# Fitting a nanobody to a Sel1 repeat protein

The surface this nanobody covers on its target, a Sel1 repeat family protein from Nitrosomonadales, is mostly helical, with loops along its edge. Aromatic and aliphatic side chains lie among asparagines that can form hydrogen bonds, with a lysine and an arginine nearby.

Target sequence: MYHNGQGVVSDHAEAVRWWRLAAAQGNVNAQSGLGVMYGNGKGVTRDYVRAHMWFDLGAASGSTDSANNRDLIAKRMTPKQIAEAQRVAAECKNKSFKGCD

Starting nanobody: QVQLVESGGGSVQAGGSLRLSCAASGRTFSIKNMAWFRQAPGKERENVAVIRRSSGSTYYAESVKGRFTISRDNAKNTVYLQMNSLKPEDTAVYYCAASTDDNIIPDYPFLYDYWGQGTQVTVSS

A model of the two together, with the target as the first chain:
């Protein structure tokens, strides 16, 4: 979805809206995209726990880039924050990716 | 406004090496990250490497770790991509990109404000 939006999606908030819809359907690229947006605070308030959660979900679906980015963001997190991120990722997966923000 | 110009692309046999250059001009003081991306036909544009202007710290895509090296010459406002042990799957148009933000997770194209026109790299088997 995002890659087809070359020059179409120019607004970070718009990209987040698209990725939320696709991520709820299990789209791995959208899950990684949300991780990037939360990790950098683009289109949403920066939130390392949510970034880690979305990268973790993408990694569980086989994305090596998501796993690498999860580990990158984890370097800026406390062990308590990482445990919270893992907990909310499990809850998100149990809800079939619905309502995870 | 910033202009980015890539050079150094070309054709090479598998196992070979190439060095890409990207010269930045214009209001370069605003640049925080510079990066290389690539796009093969029918594929999404993907990050290859990133270098942070201030610290010089680097980020690499897993597919190129150990084979590619990004480096900089701040005096010339130029970044380089040394590509060794090239494989046919490295065939792509390579784009230089620059961001005015210091992105913690730097590997997505929408994070970059300025783009070069691209240079073709072709690796034959």

All structures and outcomes here are computed predictions, and none has been tested at the bench.

At the outset, the binder works mainly through its third hypervariable loop, CDR3. Its Ile104 and Ile105 both hydrogen-bond through their backbones to target Asn40. The Ile104 side chain rests on target Tyr48 and Arg76, and that of Ile105 on target Phe55, Asn69, Leu72 and Ile73. Further along, binder Tyr108, Phe110 and Leu111 gather around target Val36, while binder Asp101 pairs with target Lys42. Every substitution is in the binder and is judged against the current lead, the best design so far.

## Round 1

Modelled against the target, Arg52→Leu with Phe110→Glu shows essentially no change in affinity. Position 52, in CDR2, makes no lasting contact either way. Glu110 keeps the phenylalanine's contacts with target Trp19 and Met37, loses Val36, and adds a backbone hydrogen bond to His12. Binder Leu111 leaves target Lys42, but Tyr108 gains hydrogen bonds to target Asn29 and Gly33, so new polar contacts may offset lost packing. The starting design remains the lead.

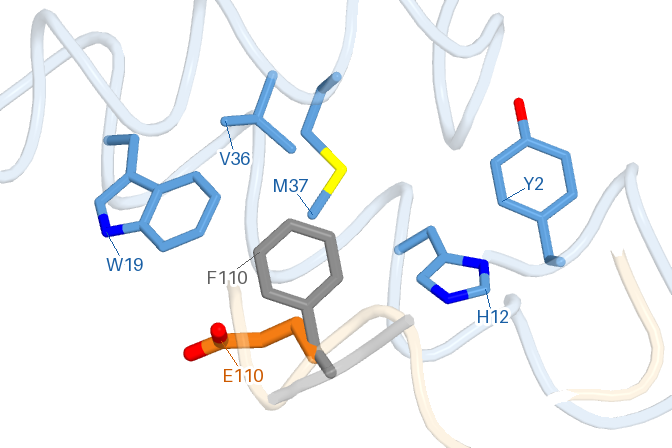
Phe110→Glu, with the old side chain gray, the new one orange, and target residues including His12, Trp19 and Met37 blue. Each close-up shows one of several predicted models, with close polar atoms joined by dashes; the description keeps to bonds found in a majority of the models.

## Round 2

Asn103→Ile, Ile105→Ala and Phe110→Trp together probably impair binding severely. The variant cannot be placed reliably, and is dropped. In the lead, Asn103 leans on target Asn40 while the other two cover hydrophobic patches. Alanine may leave one patch underfilled and tryptophan may crowd the other, but their effects cannot be separated.

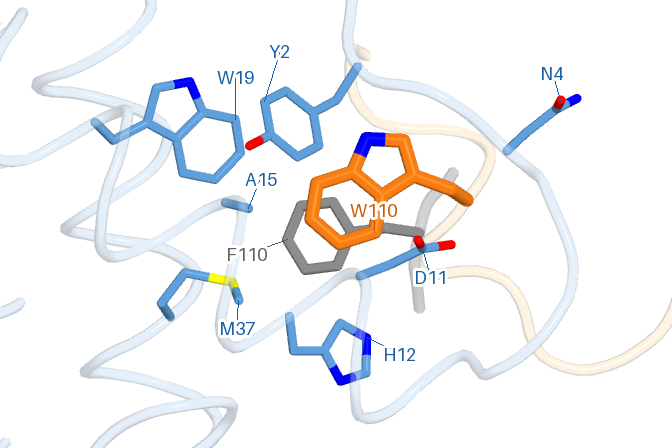
Phe110→Trp beside target His12, Trp19 and Met37.

## Round 3

Placed in the current lead, Ile104→Lys and Pro106→Ala shift predicted binding sharply for the worse. No dependable pose emerges. Lysine would bring a positive charge to where isoleucine meets target Arg76. Pro106 only grazes target Leu72, though its rigid ring may influence the loop's shape.

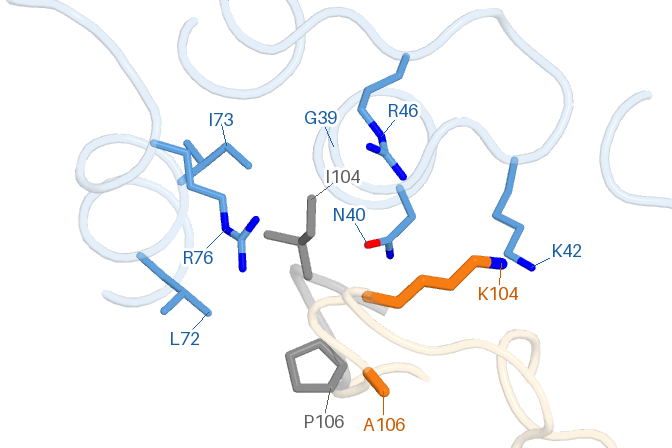
Ile104→Lys and Pro106→Ala, laid onto the earlier design's pose, near target Asn40, Leu72 and Arg76.

## Round 4

The Tyr59→Asn, Thr100→Arg mutant is predicted to be affinity-enhancing, and becomes the current lead. In CDR2, Tyr59 gives up a hydrogen bond to target Asn69 and contact with Leu72, and neither new residue holds on to the target.

The binder settles differently, however. Ile105 trades target Leu72 for Val36, Tyr108 leaves target Ser32 and replaces binder Asp107 as a partner of target Asn69, and the Leu111 backbone bonds to target Lys42. This reseating of CDR3 may explain the gain, though neither substitution can be credited alone.

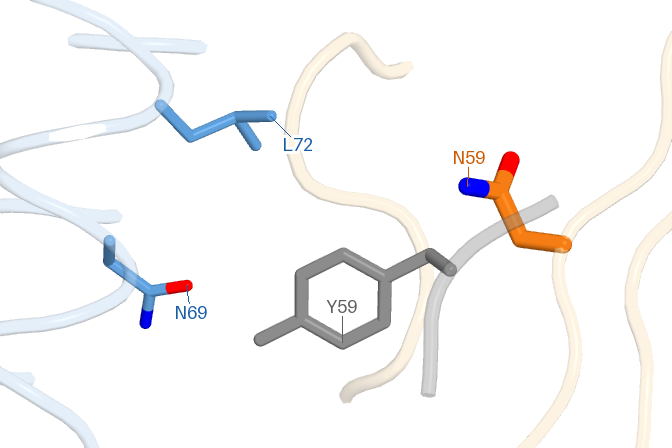
Tyr59→Asn beside target Asn69 and Leu72.

## Round 5

In the modelled complex, Ser55→Gly with Ser99→Glu is an affinity-enhancing change, and both are carried forward. Position 55, in CDR2, has no stable contact before or after. Ser99's hydrogen bond to target Lys42 disappears, the pose moves, and Glu99 finds no consistent partner. A negative charge near that lysine could help, but the contacts do not explain the gain.

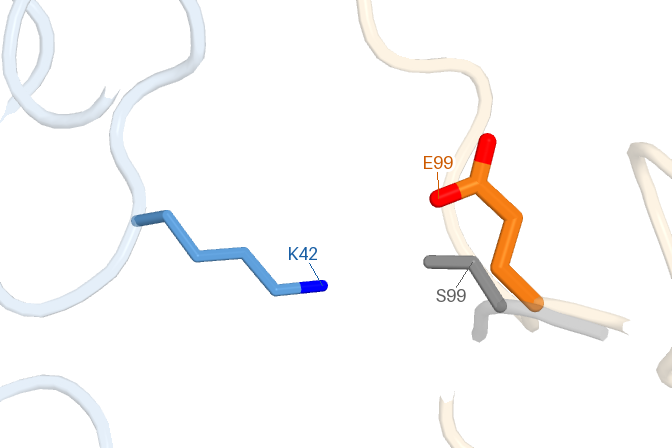
Ser99→Glu beside target Lys42.

## Round 6

If Phe110→Ile and Leu111→Val are built in, the target is expected to find this binder a far looser partner. Its position becomes uncertain. In the lead, Phe110 spans target Trp19, Val36 and Met37, and Leu111 touches target Val36 and Lys42. Both replacements are smaller and branch next to the backbone, which may shorten their reach and constrain the loop.

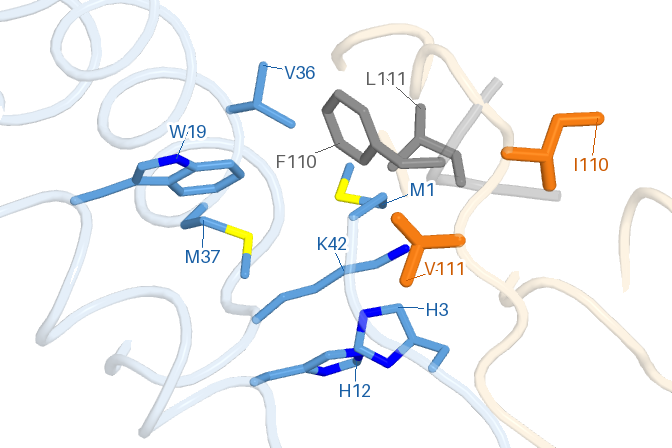
Phe110→Ile and Leu111→Val near target Trp19, Val36, Met37 and Lys42.

## Round 7

Set against the target, the variant with Ser57→Arg, Ile105→Val and Asp107→Ser shows a large predicted loss in affinity. Valine, one carbon smaller, retains target Asn40, Phe55, Asn69 and Ile73 but no longer reaches Val36. Binder Phe110 also loses its backbone bond to target His12. Ser107 gains a hydrogen bond to target Asn69, apparently too little to compensate, while position 57 in CDR2 stays unengaged.

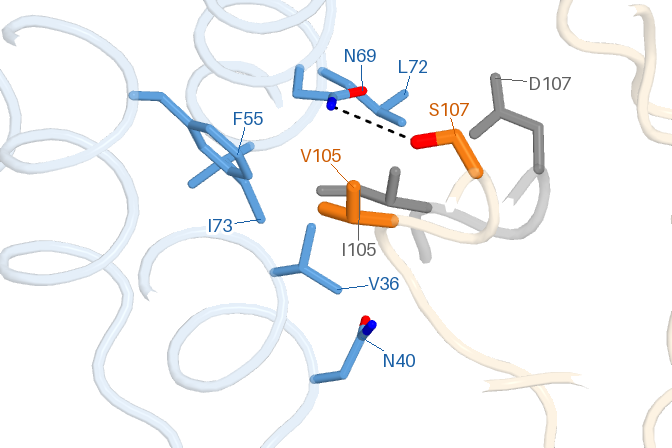
Ile105→Val and Asp107→Ser near target Val36, Phe55 and Asn69.

## Round 8

Ser57→Arg with Asn103→Gly probably weakens binding greatly. There is no trustworthy pose to inspect. Glycine removes the side chain that lies against target Asn40 and frees the backbone, while arginine adds bulk and charge where serine has no regular partner. Either could contribute, although arginine is shared with the previous round's loss.

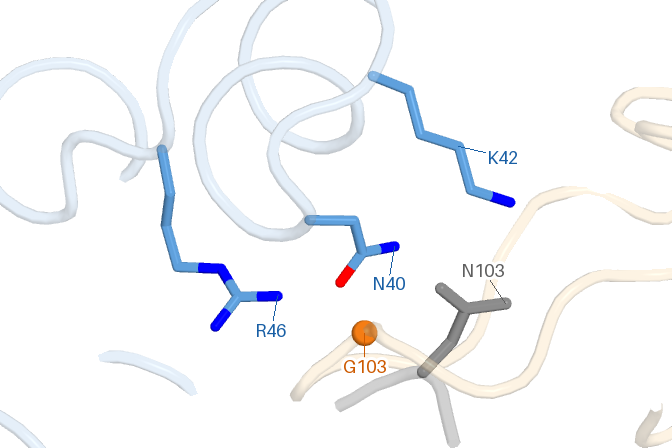
Asn103→Gly near target Asn40, Lys42 and Arg46.

## Round 9

Introduced into the current lead, Ser57→Arg, Asp102→Ser and Pro109→Ala shift computed binding very unfavorably. None of these positions keeps a target contact before or after, yet the binder moves and its Ile105 parts from target Val36. The damage looks indirect, perhaps through altered CDR3 shape or the recurring arginine.

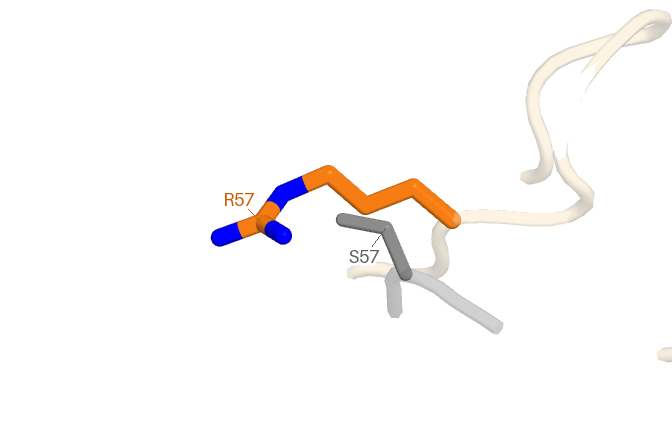
Ser57→Arg, with no target residue close enough to be drawn.

## Round 10

The Ile104→Glu, Ile105→Leu, Tyr108→Phe mutant is classed as strongly affinity-reducing in the prediction. Without a credible pose, we can only reason from the lead. Glutamate puts charge against target Tyr48, leucine changes the shape presented to target Phe55 and Ile73, and phenylalanine lacks the hydroxyl with which tyrosine can bond to target Asn69.

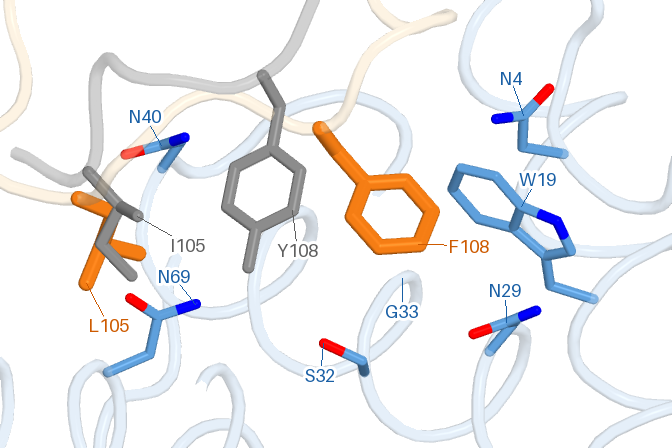
Ile105→Leu and Tyr108→Phe near target Trp19, Asn40 and Asn69.

## Round 11

For the binder in complex, Asn103→Gly with Ile105→Val is predicted to be a heavily affinity-reducing change. No clear binding arrangement survives. Both positions touch target Asn40 in the lead, so trimming them together may loosen this stretch of loop while also reducing its hydrophobic contact.

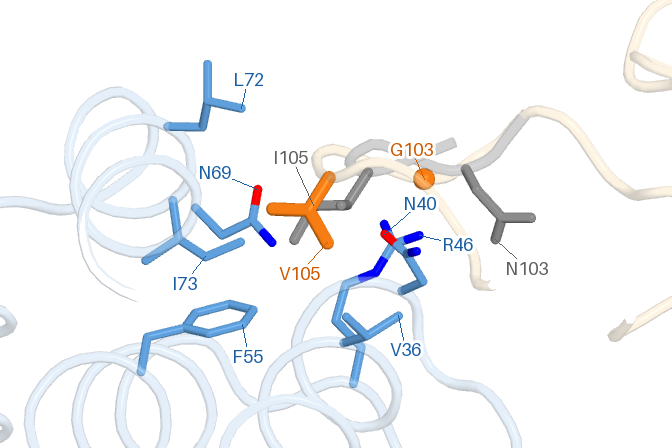
Asn103→Gly and Ile105→Val near target Val36, Asn40 and Phe55.

## Round 12

With Ile105→Val and Phe110→Leu engineered in, the target is expected to find the binder a looser partner, though the drop is less severe. Val105 keeps target Asn40, Phe55 and Asn69 but loses Val36 and Ile73. Leu110 lies against target His12 and Met37, giving up Trp19 and Val36. As the pose adjusts, binder Tyr108 exchanges target Asn69 for Trp19 and the Asn29 backbone. Both smaller side chains seem to underfill their sites.

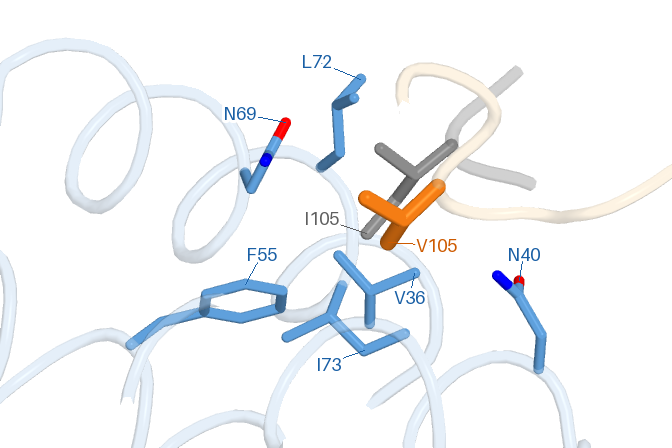
Ile105→Val among target Val36, Phe55, Asn69 and Ile73.

## Round 13

Modelled against the target, Ile105→Arg with Phe110→Pro gives a large loss in affinity. The complex is too uncertain to read. Arginine would push a charge into the patch around target Phe55 and Ile73. Proline removes the aromatic ring from target Trp19 and, lacking an amide hydrogen, may disturb the backbone bond to target His12.

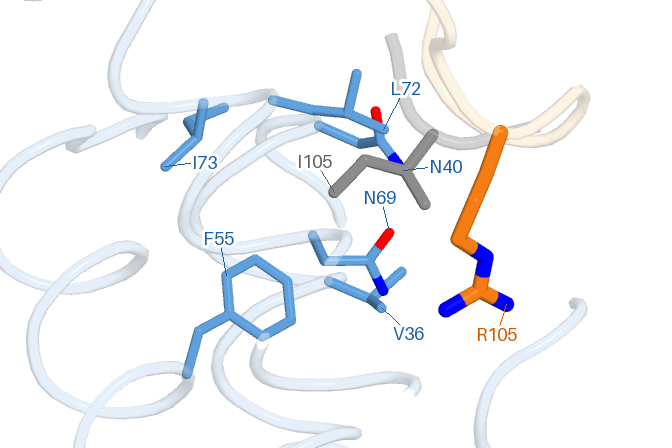
Ile105→Arg among target Val36, Phe55 and Ile73.

## Round 14

Ile104→Ser with Tyr108→Met probably impairs binding badly. The variant finds no convincing seat. Serine offers little surface to target Tyr48 and Arg76, and methionine, though it might still touch target Val36, is unlikely to reproduce tyrosine's hydrogen bond to target Asn69.

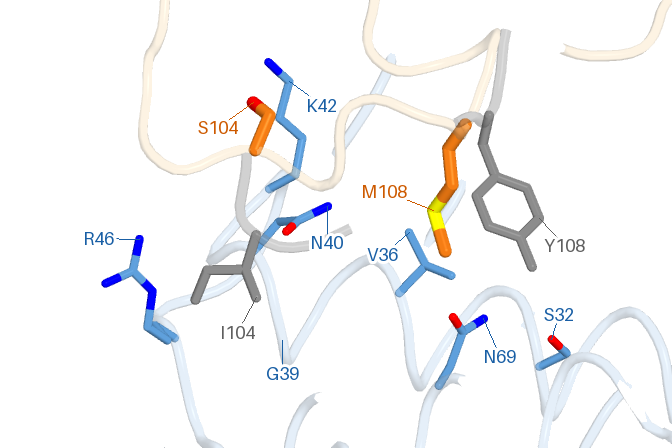
Ile104→Ser and Tyr108→Met, laid onto the earlier design's pose, near target Val36, Asn40 and Asn69.

## Round 15

In the current lead, Ile104→Thr and Leu111→His move predicted binding steeply downward. The pose is again unresolved. Threonine keeps isoleucine's branching but is smaller and more polar against target Tyr48, and histidine brings a polar ring to target Val36. Lost hydrophobic contact is a plausible cause at either site.

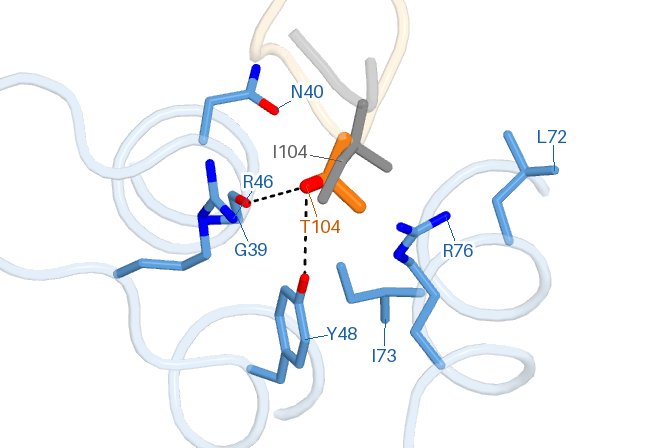
Ile104→Thr near target Asn40, Tyr48 and Arg76.

## Round 16

The Asn59→Tyr, Asn103→Gly, Pro106→Val mutant is computed to be affinity-enhancing, and takes over as the lead. The restored Tyr59 does not recover its original contacts, position 106 remains unengaged, and Gly103 now only brushes target Asn40.

The gains lie elsewhere. Binder Glu99 forms a salt bridge with target Lys42 as Leu111 stops packing against that lysine, and Ile104 extends onto target Leu72 and Ile73. Adding glycine and removing proline may let the loop settle better. Gly103 also appears in two heavy losses, so its effect may depend on context, or its companions there may be responsible.

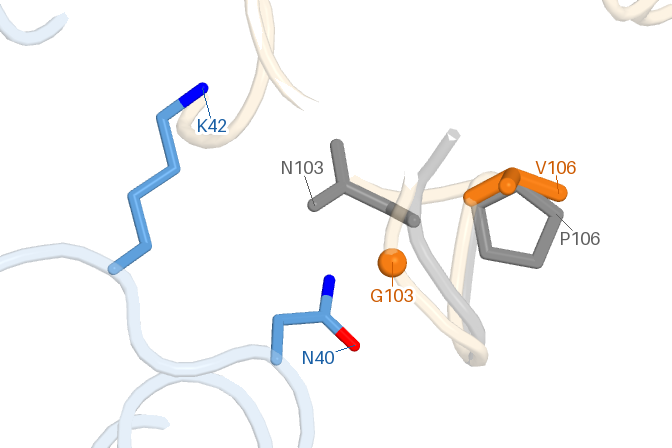
Asn103→Gly and Pro106→Val with target Asn40 and Lys42.

## What the predictions favor

The round 16 design is the best overall, and is predicted to bind far better than the start, with a confidently modelled interface. It carries Ser55→Gly, Ser99→Glu, Thr100→Arg, Asn103→Gly and Pro106→Val.

Final nanobody: QVQLVESGGGSVQAGGSLRLSCAASGRTFSIKNMAWFRQAPGKERENVAVIRRSGGSTYYAESVKGRFTISRDNAKNTVYLQMNSLKPEDTAVYYCAAERDDGIIVDYPFLYDYWGQGTQVTVSS

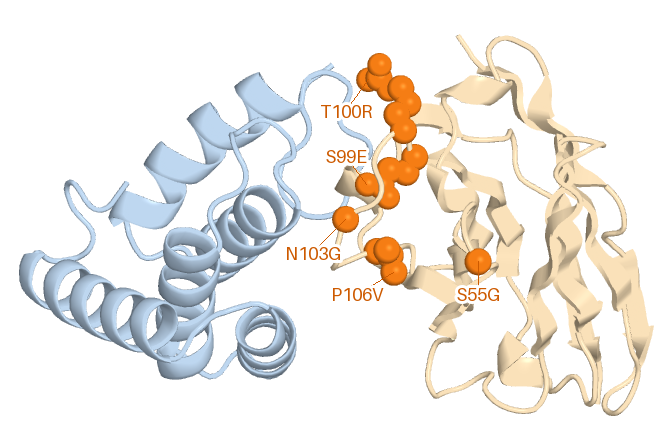
The final complex, with the target pale blue, the binder pale orange, and side chains that differ from the start as orange spheres.

The predictions favor a hydrophobic CDR3 held by backbone hydrogen bonds. Binder positions 104 and 105 suit isoleucine, their backbones bonded to target Asn40 and their side chains together covering target Val36, Tyr48, Phe55, Leu72 and Ile73. Position 108 suits tyrosine, which both touches target Val36 and bonds to Asn69. Phe110 spans target Val9, Trp19, Val36 and Met37, with binder Leu111 alongside. At the rim, acidic binder residues 99, 101 and 113 pair with target Lys42, and framework Trp115 rests on target Val8.

The predictions discourage smaller or charged side chains at 104 and 105, more polar or shorter ones at 111, and arginine at 57, although each was tried only alongside other substitutions. Position 110 is less clear-cut, since glutamate is tolerated in one pairing. Every improvement keeps the central hydrophobic residues and changes positions around them, apparently helping the same side chains sit better on the target.